The target is a bacterial SGNH hydrolase-type esterase domain-containing protein.

Target sequence: MLSWENEGKRVWKEKYAPRQAINLSIGGDRTEHIIWRLQNGGGFTKIKPEVVVLMIGTNNTGHFMQAPAEVAVGIKRILEIIGDQSPQTKVVLHGIFPRGRTEFDEKRLNNQAINQRIRRFADGKKVHGLNIGKVFLEPDSSLSAEIMPDTIHLSELVYQRWAEAIEPKLQEFGL

Starting nanobody, numbered sequentially along the chain: QVQLQESGGGLVQAGGSLRLSCAASGNPERHRVMGWYRQAPGKEREFVAAIIWNGNQFYADSVKGRFTISRDNAKNTVYLQMNSLKPEDTAVYYCASGSPEYWGQGTQVTVSS

In silico complex, binder last:
């Protein structure tokens, strides 16, 4: 879960605001909330971004352990809507971050199952996969309190590591 | 007091099959995730497979397509069907549950060439 108003504020100000980035995320979003806003809130019908970075689904897991297949259908629908509204836009389909303390955590496992299903949506043309969640894990696959201190909010350290890990992909697209 | 009781290990020829079982005692809420780890001589314990109470299954890359995990929630029992066994699958297999905080004593699986 990304919070650009709190833990990610410094990273946003330094790295993404100068690139004319627009933050469309709302805390607690599930796939259906994104679909509704794209269809009813104007979406990309007027603003035509060059690239969209999309990471969604952790709240589908967190709120009610939604089945991975259903979450994947929702993500595919989001990709279809973006493609219809802004056909020239490239989407970086980002894997959902690991959560929970260990590799045995049910929410971590559910997110992994979603990630395995959605990776096939990447076609290397309009939809480009990116799954860098391993950069946050200790060698034993644990998530330390330094990275996720309250098991809900990501630390500023996580935002910094994410910014560093995604930078090559942004440069690949000329951003 | 939580106990995990494994069964089904043994000696099998390469290409063969074994089915492991693990019954967990105690409150079912302690066993929302159940799974298997294994440890070969001189190696660290490694993840093999896990299954959530809702039926979602997860596998290490080394066993995908060959092993199948399943569970019976009414019995608090997890199963590991191991097909197309290879000598490198030789290990002590440990049942695990929780986060994981509960472990069985292990059952030996030996795959001869």
């Amino acid at each position: 879960m990304l919070s650009w108003e709190n833990e990610g504020k410094r990273v946003w100000k330094e790295k993404y605001a100068p690139r004319q980035a627009i933050n469309l995320s709302i805390g607690g979003d599930r796939t259906e909330h994104i679909i509704w806003r794209l269809q009813n809130g104007g979406g990309f019908t007027k603003i035509k971004p060059e690239v969209v970075v999309l990471m969604i689904g952790t709240n589908n897991t967190g709120h009610f352990m939604q089945a991975p297949a259903e979450v994947a259908v929702g993500i595919k629908r989001i990709l279809e809507i973006i493609g219809d509204q802004s056909p020239q836009t490239k989407v970086v389909l980002h894997g959902i971050f690991p959560r929970g303390r260990t590799e045995f955590d049910e929410k971590r496992l559910n997110n992994q199952a979603i990630n395995q299903r959605i990776r096939r949506f990447a076609d290397g043309k309009k939809v480009h996969g990116l799954n860098i969640g391993k950069v946050f894990l200790e060698p034993d696959s644990s998530l330390s309190a330094e990275i996720m201190p309250d098991t809900i909010h990501l630390s500023e350290l996580v935002y910094q590591r994410w910014a560093e890990a995604i930078e090559p992909k942004l440069q690949e697209f000329g951003l | 007091q939580v106990q995990l009781q494994e069964s089904g290990g043994g000696l099998v020829q390469a290409g063969g099959s074994l089915r492991l079982s693990c019954a967990a005692s105690g409150n079912p809420e302690r066993h929302r995730v159940m799974g298997w780890y294994r440890q070969a001589p001189g190696k660290e314990r490694e993840f093999v497979a896990a299954i959530i109470w809702n039926g979602n299954q997860f596998y290490a890359d080394s066993v995908k397509g060959r092993f199948t995990i399943s569970r019976d929630n009414a019995k608090n029992t997890v199963y590991l069907q191991m097909n197309s066994l290879k000598p490198e699958d030789t290990a002590v297999y440990y049942c695990a549950s929780g986060s994981p905080e509960y472990w069985g004593q292990g059952t030996q699986v030996t795959v001869s060439s």

All structures and effects on binding described here come from computation, and none has been measured.

The first design, P100L in the nanobody's CDR3, is predicted to strengthen binding. Pro100 rests against Phe104, in a loop of the target, and Leu100 keeps that contact. The partner is unchanged, so the gain may come from a longer, more flexible hydrophobic side chain fitting the aromatic ring better. P100L enters the baseline.

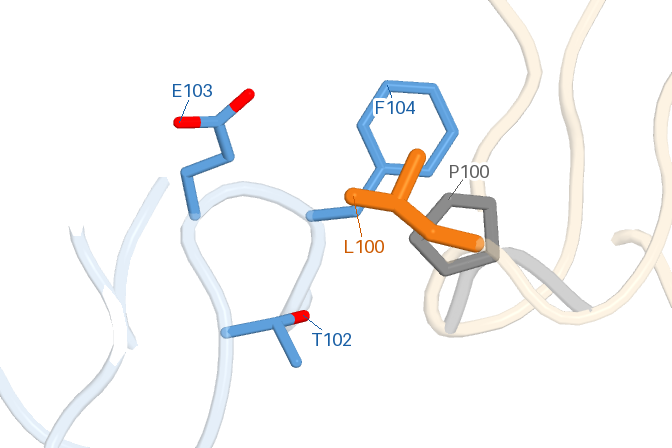
P100L beside target Thr102, Glu103 and Phe104, with the old side chain gray, the new one orange and target residues blue. In every panel, a dashed line is a polar contact in that particular model; a bond that most other predictions lack is treated as absent in the text.

L100W is predicted to be severely damaging. Where Leu100 lies against the target's Phe104, the tryptophan design has no reliably modelled placement on the target. The indole is also hydrophobic, but is probably too bulky for this spot.

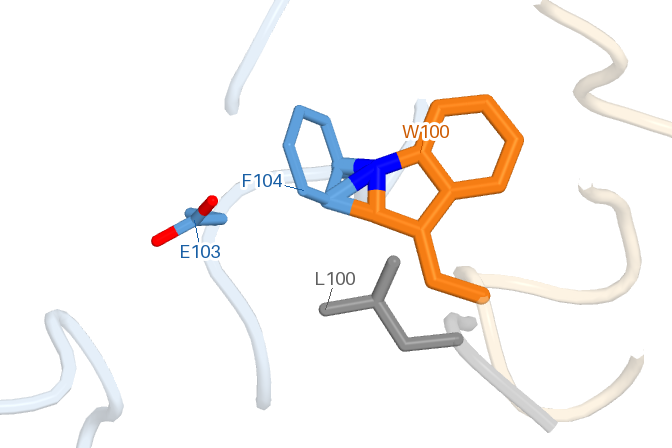
L100W with target Glu103 and Phe104.

With L100N, the nanobody is far less likely to bind, by the model. The leucine contact with target Phe104 gives way to an uncertain complex. Asparagine is close to leucine in size but polar, which suggests that the position needs nonpolar character as well as suitable volume. Leu100 stays.

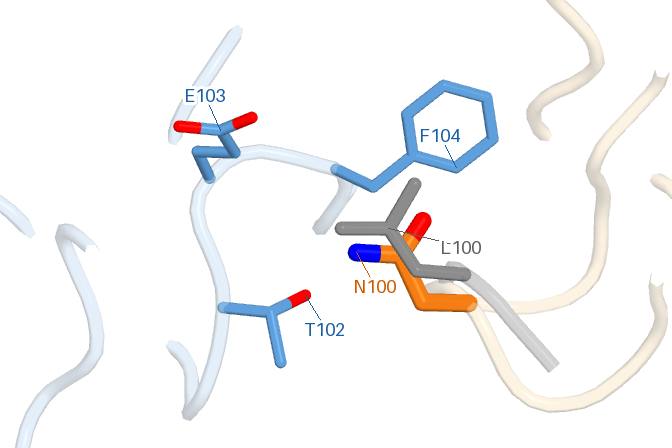
L100N near target Thr102, Glu103 and Phe104.

N56D, in CDR2, is predicted to improve binding. Asn56 touches the target's Pro68, whereas Asp56 sits against helical Ala113 and forms a salt bridge with Arg117. The substitution adds a negative charge with almost no change in size, and pairing it with the arginine is the likely benefit. Other contacts appear too: nanobody Phe47 meets target Glu103, Trp53 meets Ala67, and Phe58 reaches Gln112. The baseline now carries P100L+N56D.

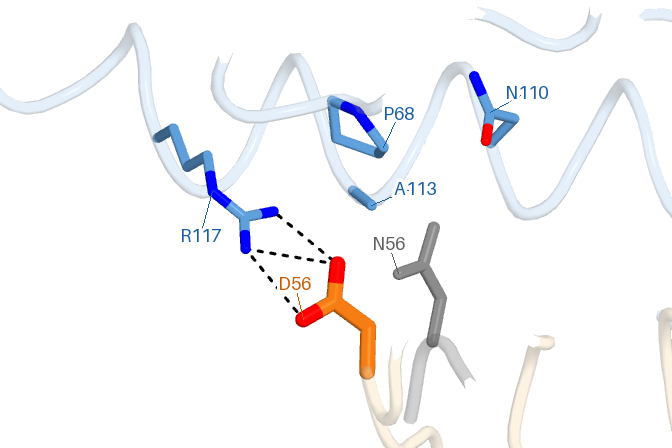
N56D among target Pro68, Asn110, Ala113 and Arg117.

The CDR2 substitution F58L is expected to give a much weaker binder. Leu58 touches the same helical target residues as Phe58, namely Leu109, Gln112 and Ala113, but the surrounding interface shifts. Nanobody Ile52 gains target Asn110, and Trp53 trades Ala67 for Met65 and a hydrogen bond to Glu106, while Phe47 loses Glu103 and Asp56 loses Ala113. The flat ring may hold the nanobody against the helix in a way the smaller leucine cannot.

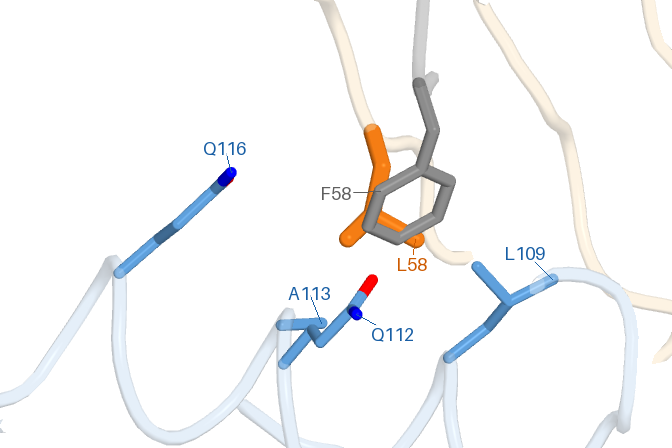
F58L facing target Leu109, Gln112, Ala113 and Gln116.

G35S+I52F is predicted to impair binding severely. In the baseline, CDR1 Gly35 only grazes the target's Phe104, and CDR2 Ile52 leans on its Leu109. With both replaced, the model finds no convincing complex. Each substitution adds bulk and could crowd the interface, but their effects cannot be separated.

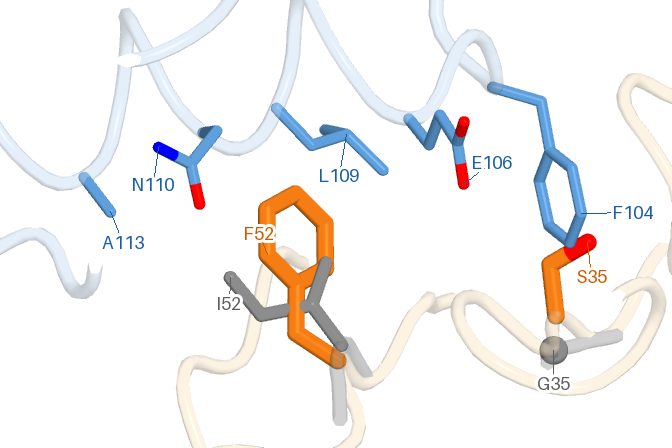
G35S+I52F overlaid on the baseline pose, with target Phe104, Glu106, Leu109, Asn110 and Ala113.

A96V, in CDR3, is predicted to be tolerated, with no clear gain or loss. Valine keeps alanine's contact with target Phe104, and nanobody Phe58 additionally reaches target Gln116. There seems to be room for a slightly larger nonpolar group, but no reward for it. The baseline keeps Ala96.

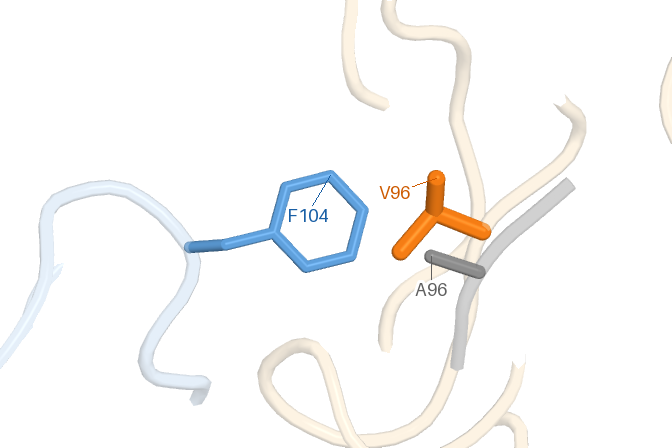
A96V next to target Phe104.

For F58L+S97T, the model predicts much weaker binding. Phe58 had covered target Leu109, Gln112 and Ala113, and CDR3 Ser97 had only brushed Phe104; the new design cannot be placed with confidence. F58L alone is already strongly unfavorable in the predictions, so this says little about threonine except that it does not rescue the design.

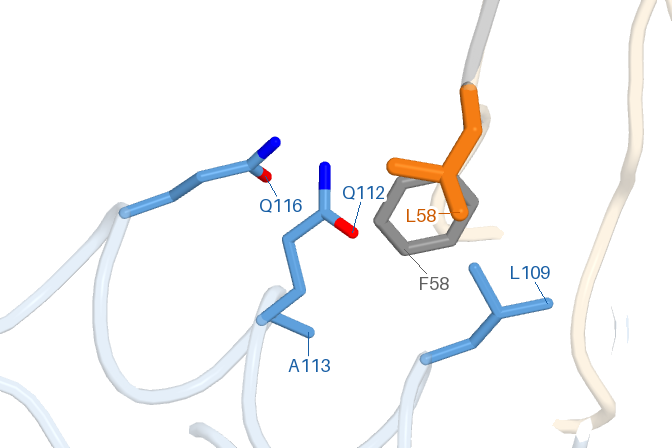
F58L superimposed on the baseline pose, with target Leu109, Gln112, Ala113 and Gln116.

R32M, in CDR1, is predicted to be highly damaging. Arg32 forms a salt bridge with target Glu106 in the starting design, but in the current baseline it only skims Glu106 and Met65. The methionine design has no dependable binding geometry. Such light contacts do not explain so large a loss, although a positive charge near the glutamate may still matter.

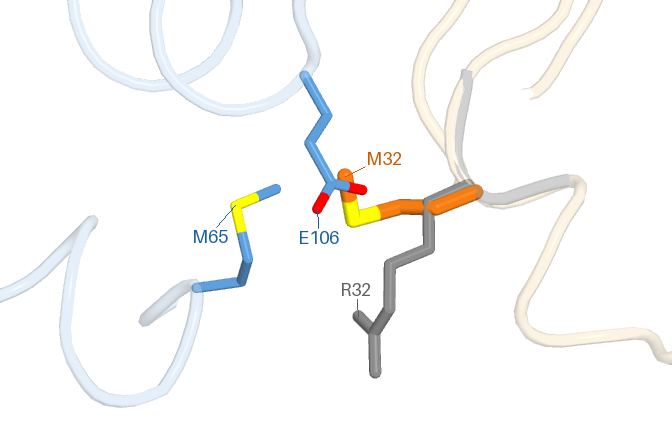
R32M laid over the baseline pose, near target Met65 and Glu106.

S97R is predicted to weaken binding. Serine and arginine both make only glancing contact with the target's Phe104, so the contacts offer no explanation. One possibility is that a charge without a partner is unwelcome beside this hydrophobic patch. Ser97 stays.

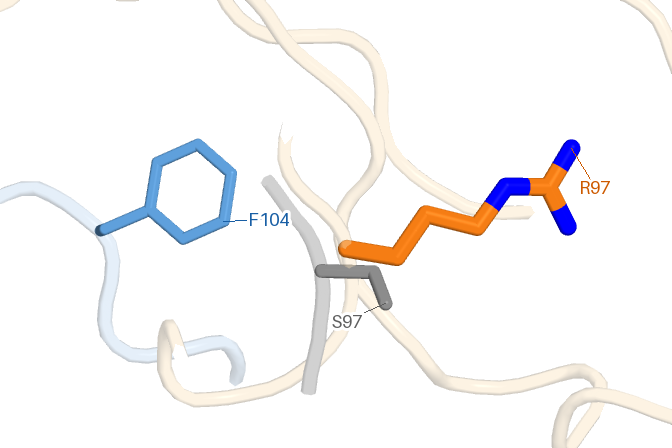
S97R beside target Phe104.

A50L, in CDR2, makes the nanobody much less likely to bind, by the model. Ala50 sits directly against target Phe104, and with leucine there the complex becomes uncertain. The larger side chain probably takes up space that the target's ring needs.

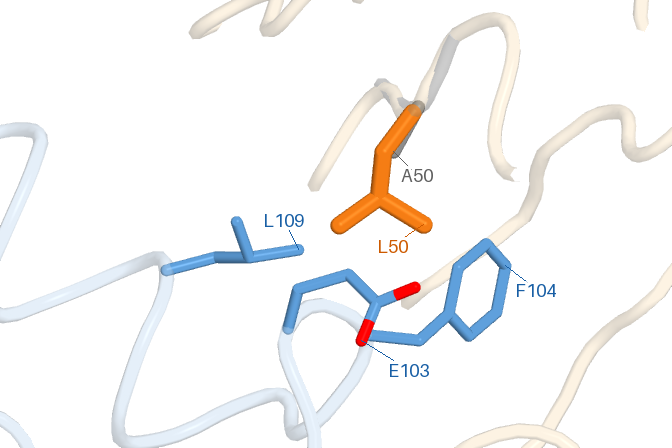
A50L overlaid on the baseline pose, with target Glu103, Phe104 and Leu109.

S97F leaves predicted binding about the same. Phe97, like the serine, stays at the fringe of target Phe104, while nanobody Arg32 settles against target Met65. Since a large ring is accepted, bulk alone is unlikely to explain the result with arginine. The substitution is not carried forward.

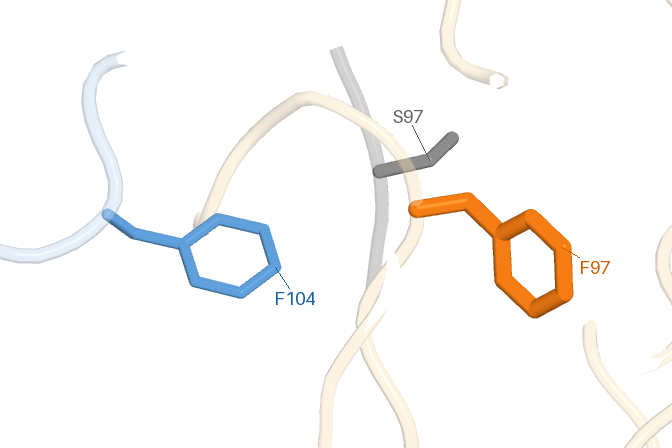
S97F alongside target Phe104.

The A50G design is expected to be a far weaker binder. The methyl group that meets target Phe104 is gone, and no trustworthy complex emerges. Glycine may leave a gap or loosen the backbone. Together with A50L, this suggests a narrow size requirement that alanine meets.

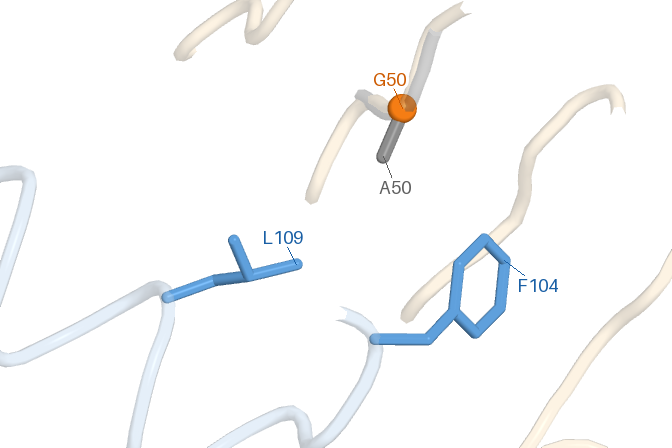
A50G superimposed on the baseline pose, with target Phe104 and Leu109.

A96G is predicted to weaken binding sharply. Ala96 presses against the target's Phe104, whereas Gly96 hardly reaches it. With valine tolerated and glycine not, the position appears to need at least a small nonpolar side chain to support the ring.

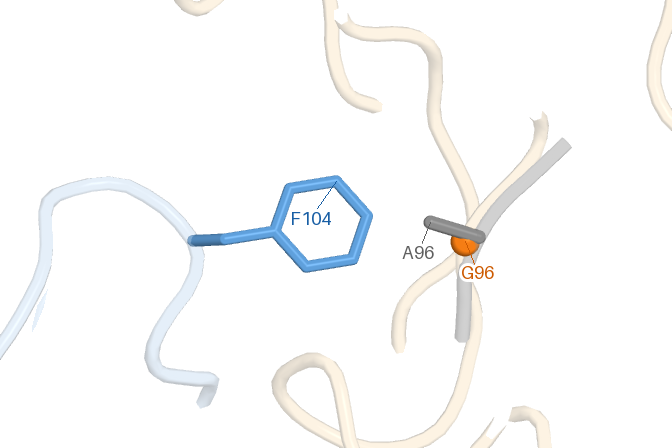
A96G next to target Phe104.

By the model, F58W greatly impairs binding. Phe58 spans target Leu109, Gln112 and Ala113, but the tryptophan design has no reliable placement. Aromatic character is apparently not enough: with both the smaller leucine and the larger tryptophan disfavored, the helix seems to suit phenylalanine's particular size and shape. Phe58 stays.

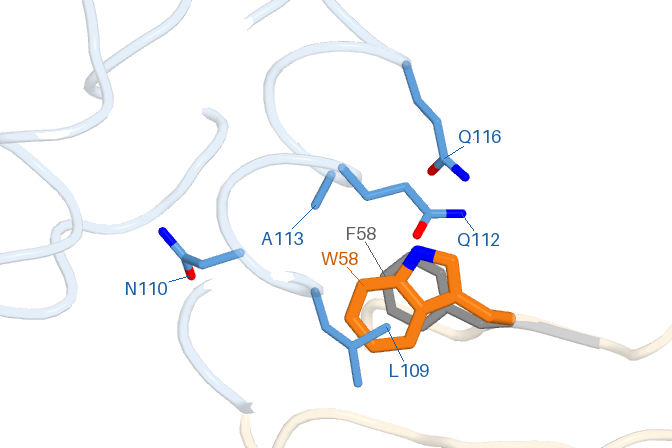
F58W laid over the baseline pose, with target Leu109, Asn110, Gln112, Ala113 and Gln116.

I52L+S99N is predicted to be advantageous. Leu52 preserves isoleucine's hydrophobic contact with target Leu109. In CDR3, Ser99 by now only brushes target Phe104, Asp105 and Glu106, whereas Asn99 hydrogen-bonds to the Glu106 backbone. The longer amide side chain may help anchor the loop, and leucine's different branching may fit better, but neither substitution is tested alone. Both join the baseline.

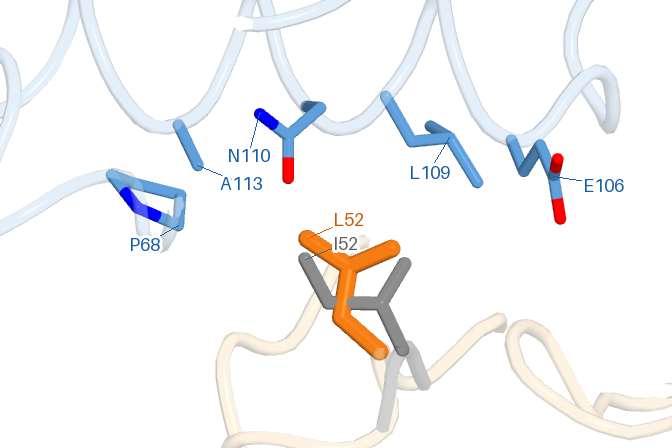
I52L among target Pro68, Glu106, Leu109, Asn110 and Ala113.

N54W+Q57N, both in CDR2, is predicted to be tolerated without a clear benefit. Asn54 lies at the edge of target Pro68 and Arg117, and Trp54 makes fuller contact with Ala67 and Pro68. Position 57 remains marginal to target Gln116 with either amide. Nanobody Asp56 gains Pro68, but Trp53 loses Ala67, so the contacts may be redistributed more than improved. The baseline is unchanged.

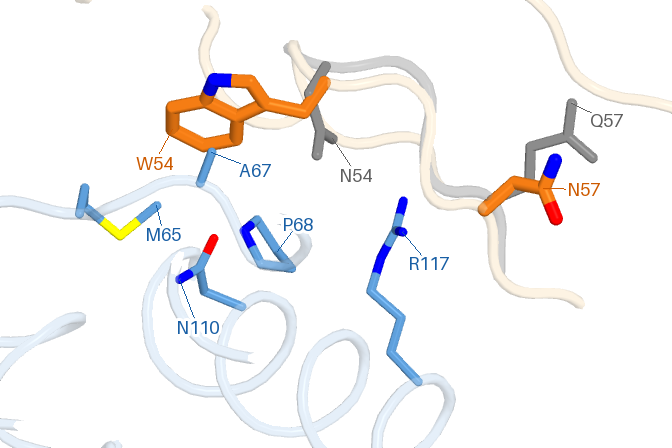
N54W+Q57N with target Met65, Ala67, Pro68, Asn110 and Arg117.

L100I is predicted to impair binding. In this baseline Leu100 contacts both Thr102 and Phe104 of the target, while Ile100 retains only Phe104. The isomers have the same volume, but isoleucine branches nearer the backbone, which plausibly costs it the reach to Thr102. Leu100 is kept.

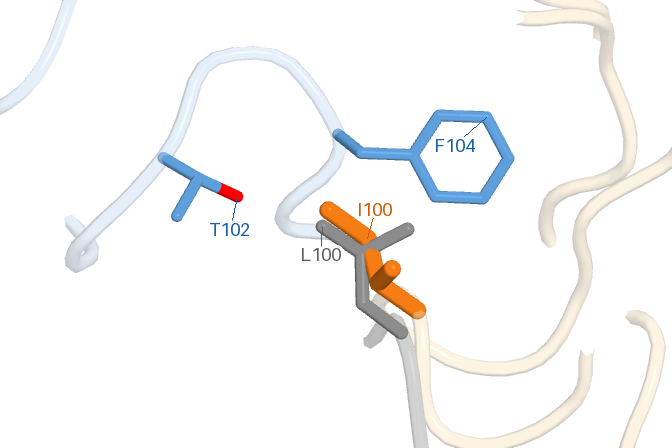
L100I beside target Thr102 and Phe104.

The best design overall carries I52L+N56D+S99N+P100L. It is expected to be a much stronger binder than the starting nanobody, although its modelled interface is only moderately confident.

Final sequence: QVQLQESGGGLVQAGGSLRLSCAASGNPERHRVMGWYRQAPGKEREFVAAILWNGDQFYADSVKGRFTISRDNAKNTVYLQMNSLKPEDTAVYYCASGNLEYWGQGTQVTVSS

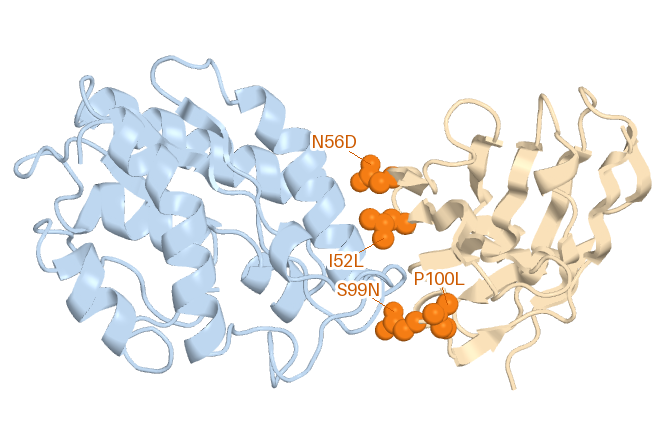
The final complex, with the target pale blue, the nanobody pale orange and side chains that differ from the start as orange spheres.

The predictions favor a binder that encloses the target's Phe104 with closely fitted, mostly nonpolar side chains. Nanobody Val33, Tyr37, Phe47, Ala50, Ala96 and Leu100 all contact it, and the framework Tyr37 also hydrogen-bonds to neighboring Glu103. Of the residues tried, position 50 favors alanine, position 96 accepts alanine or valine, and position 100 does best with leucine.

Along the target helix, the model prefers Phe58 over Leu109, Gln112 and Ala113, with an aliphatic residue at nanobody position 52 against Leu109. Its preferred polar groups have definite partners: Asp56 pairs with target Arg117, and Asn99, favored together with Leu52, bonds to the backbone of target Glu106. Arg32 is worth keeping even though its contacts look modest.

The predictions argue against glycine at nanobody positions 50 and 96, extra bulk at 50, 58 and 100, a smaller residue at 58, asparagine at 100 and arginine at 97. Larger hydrophobic groups at the margins, as in the designs changing positions 54 and 97, bring no clear predicted gain.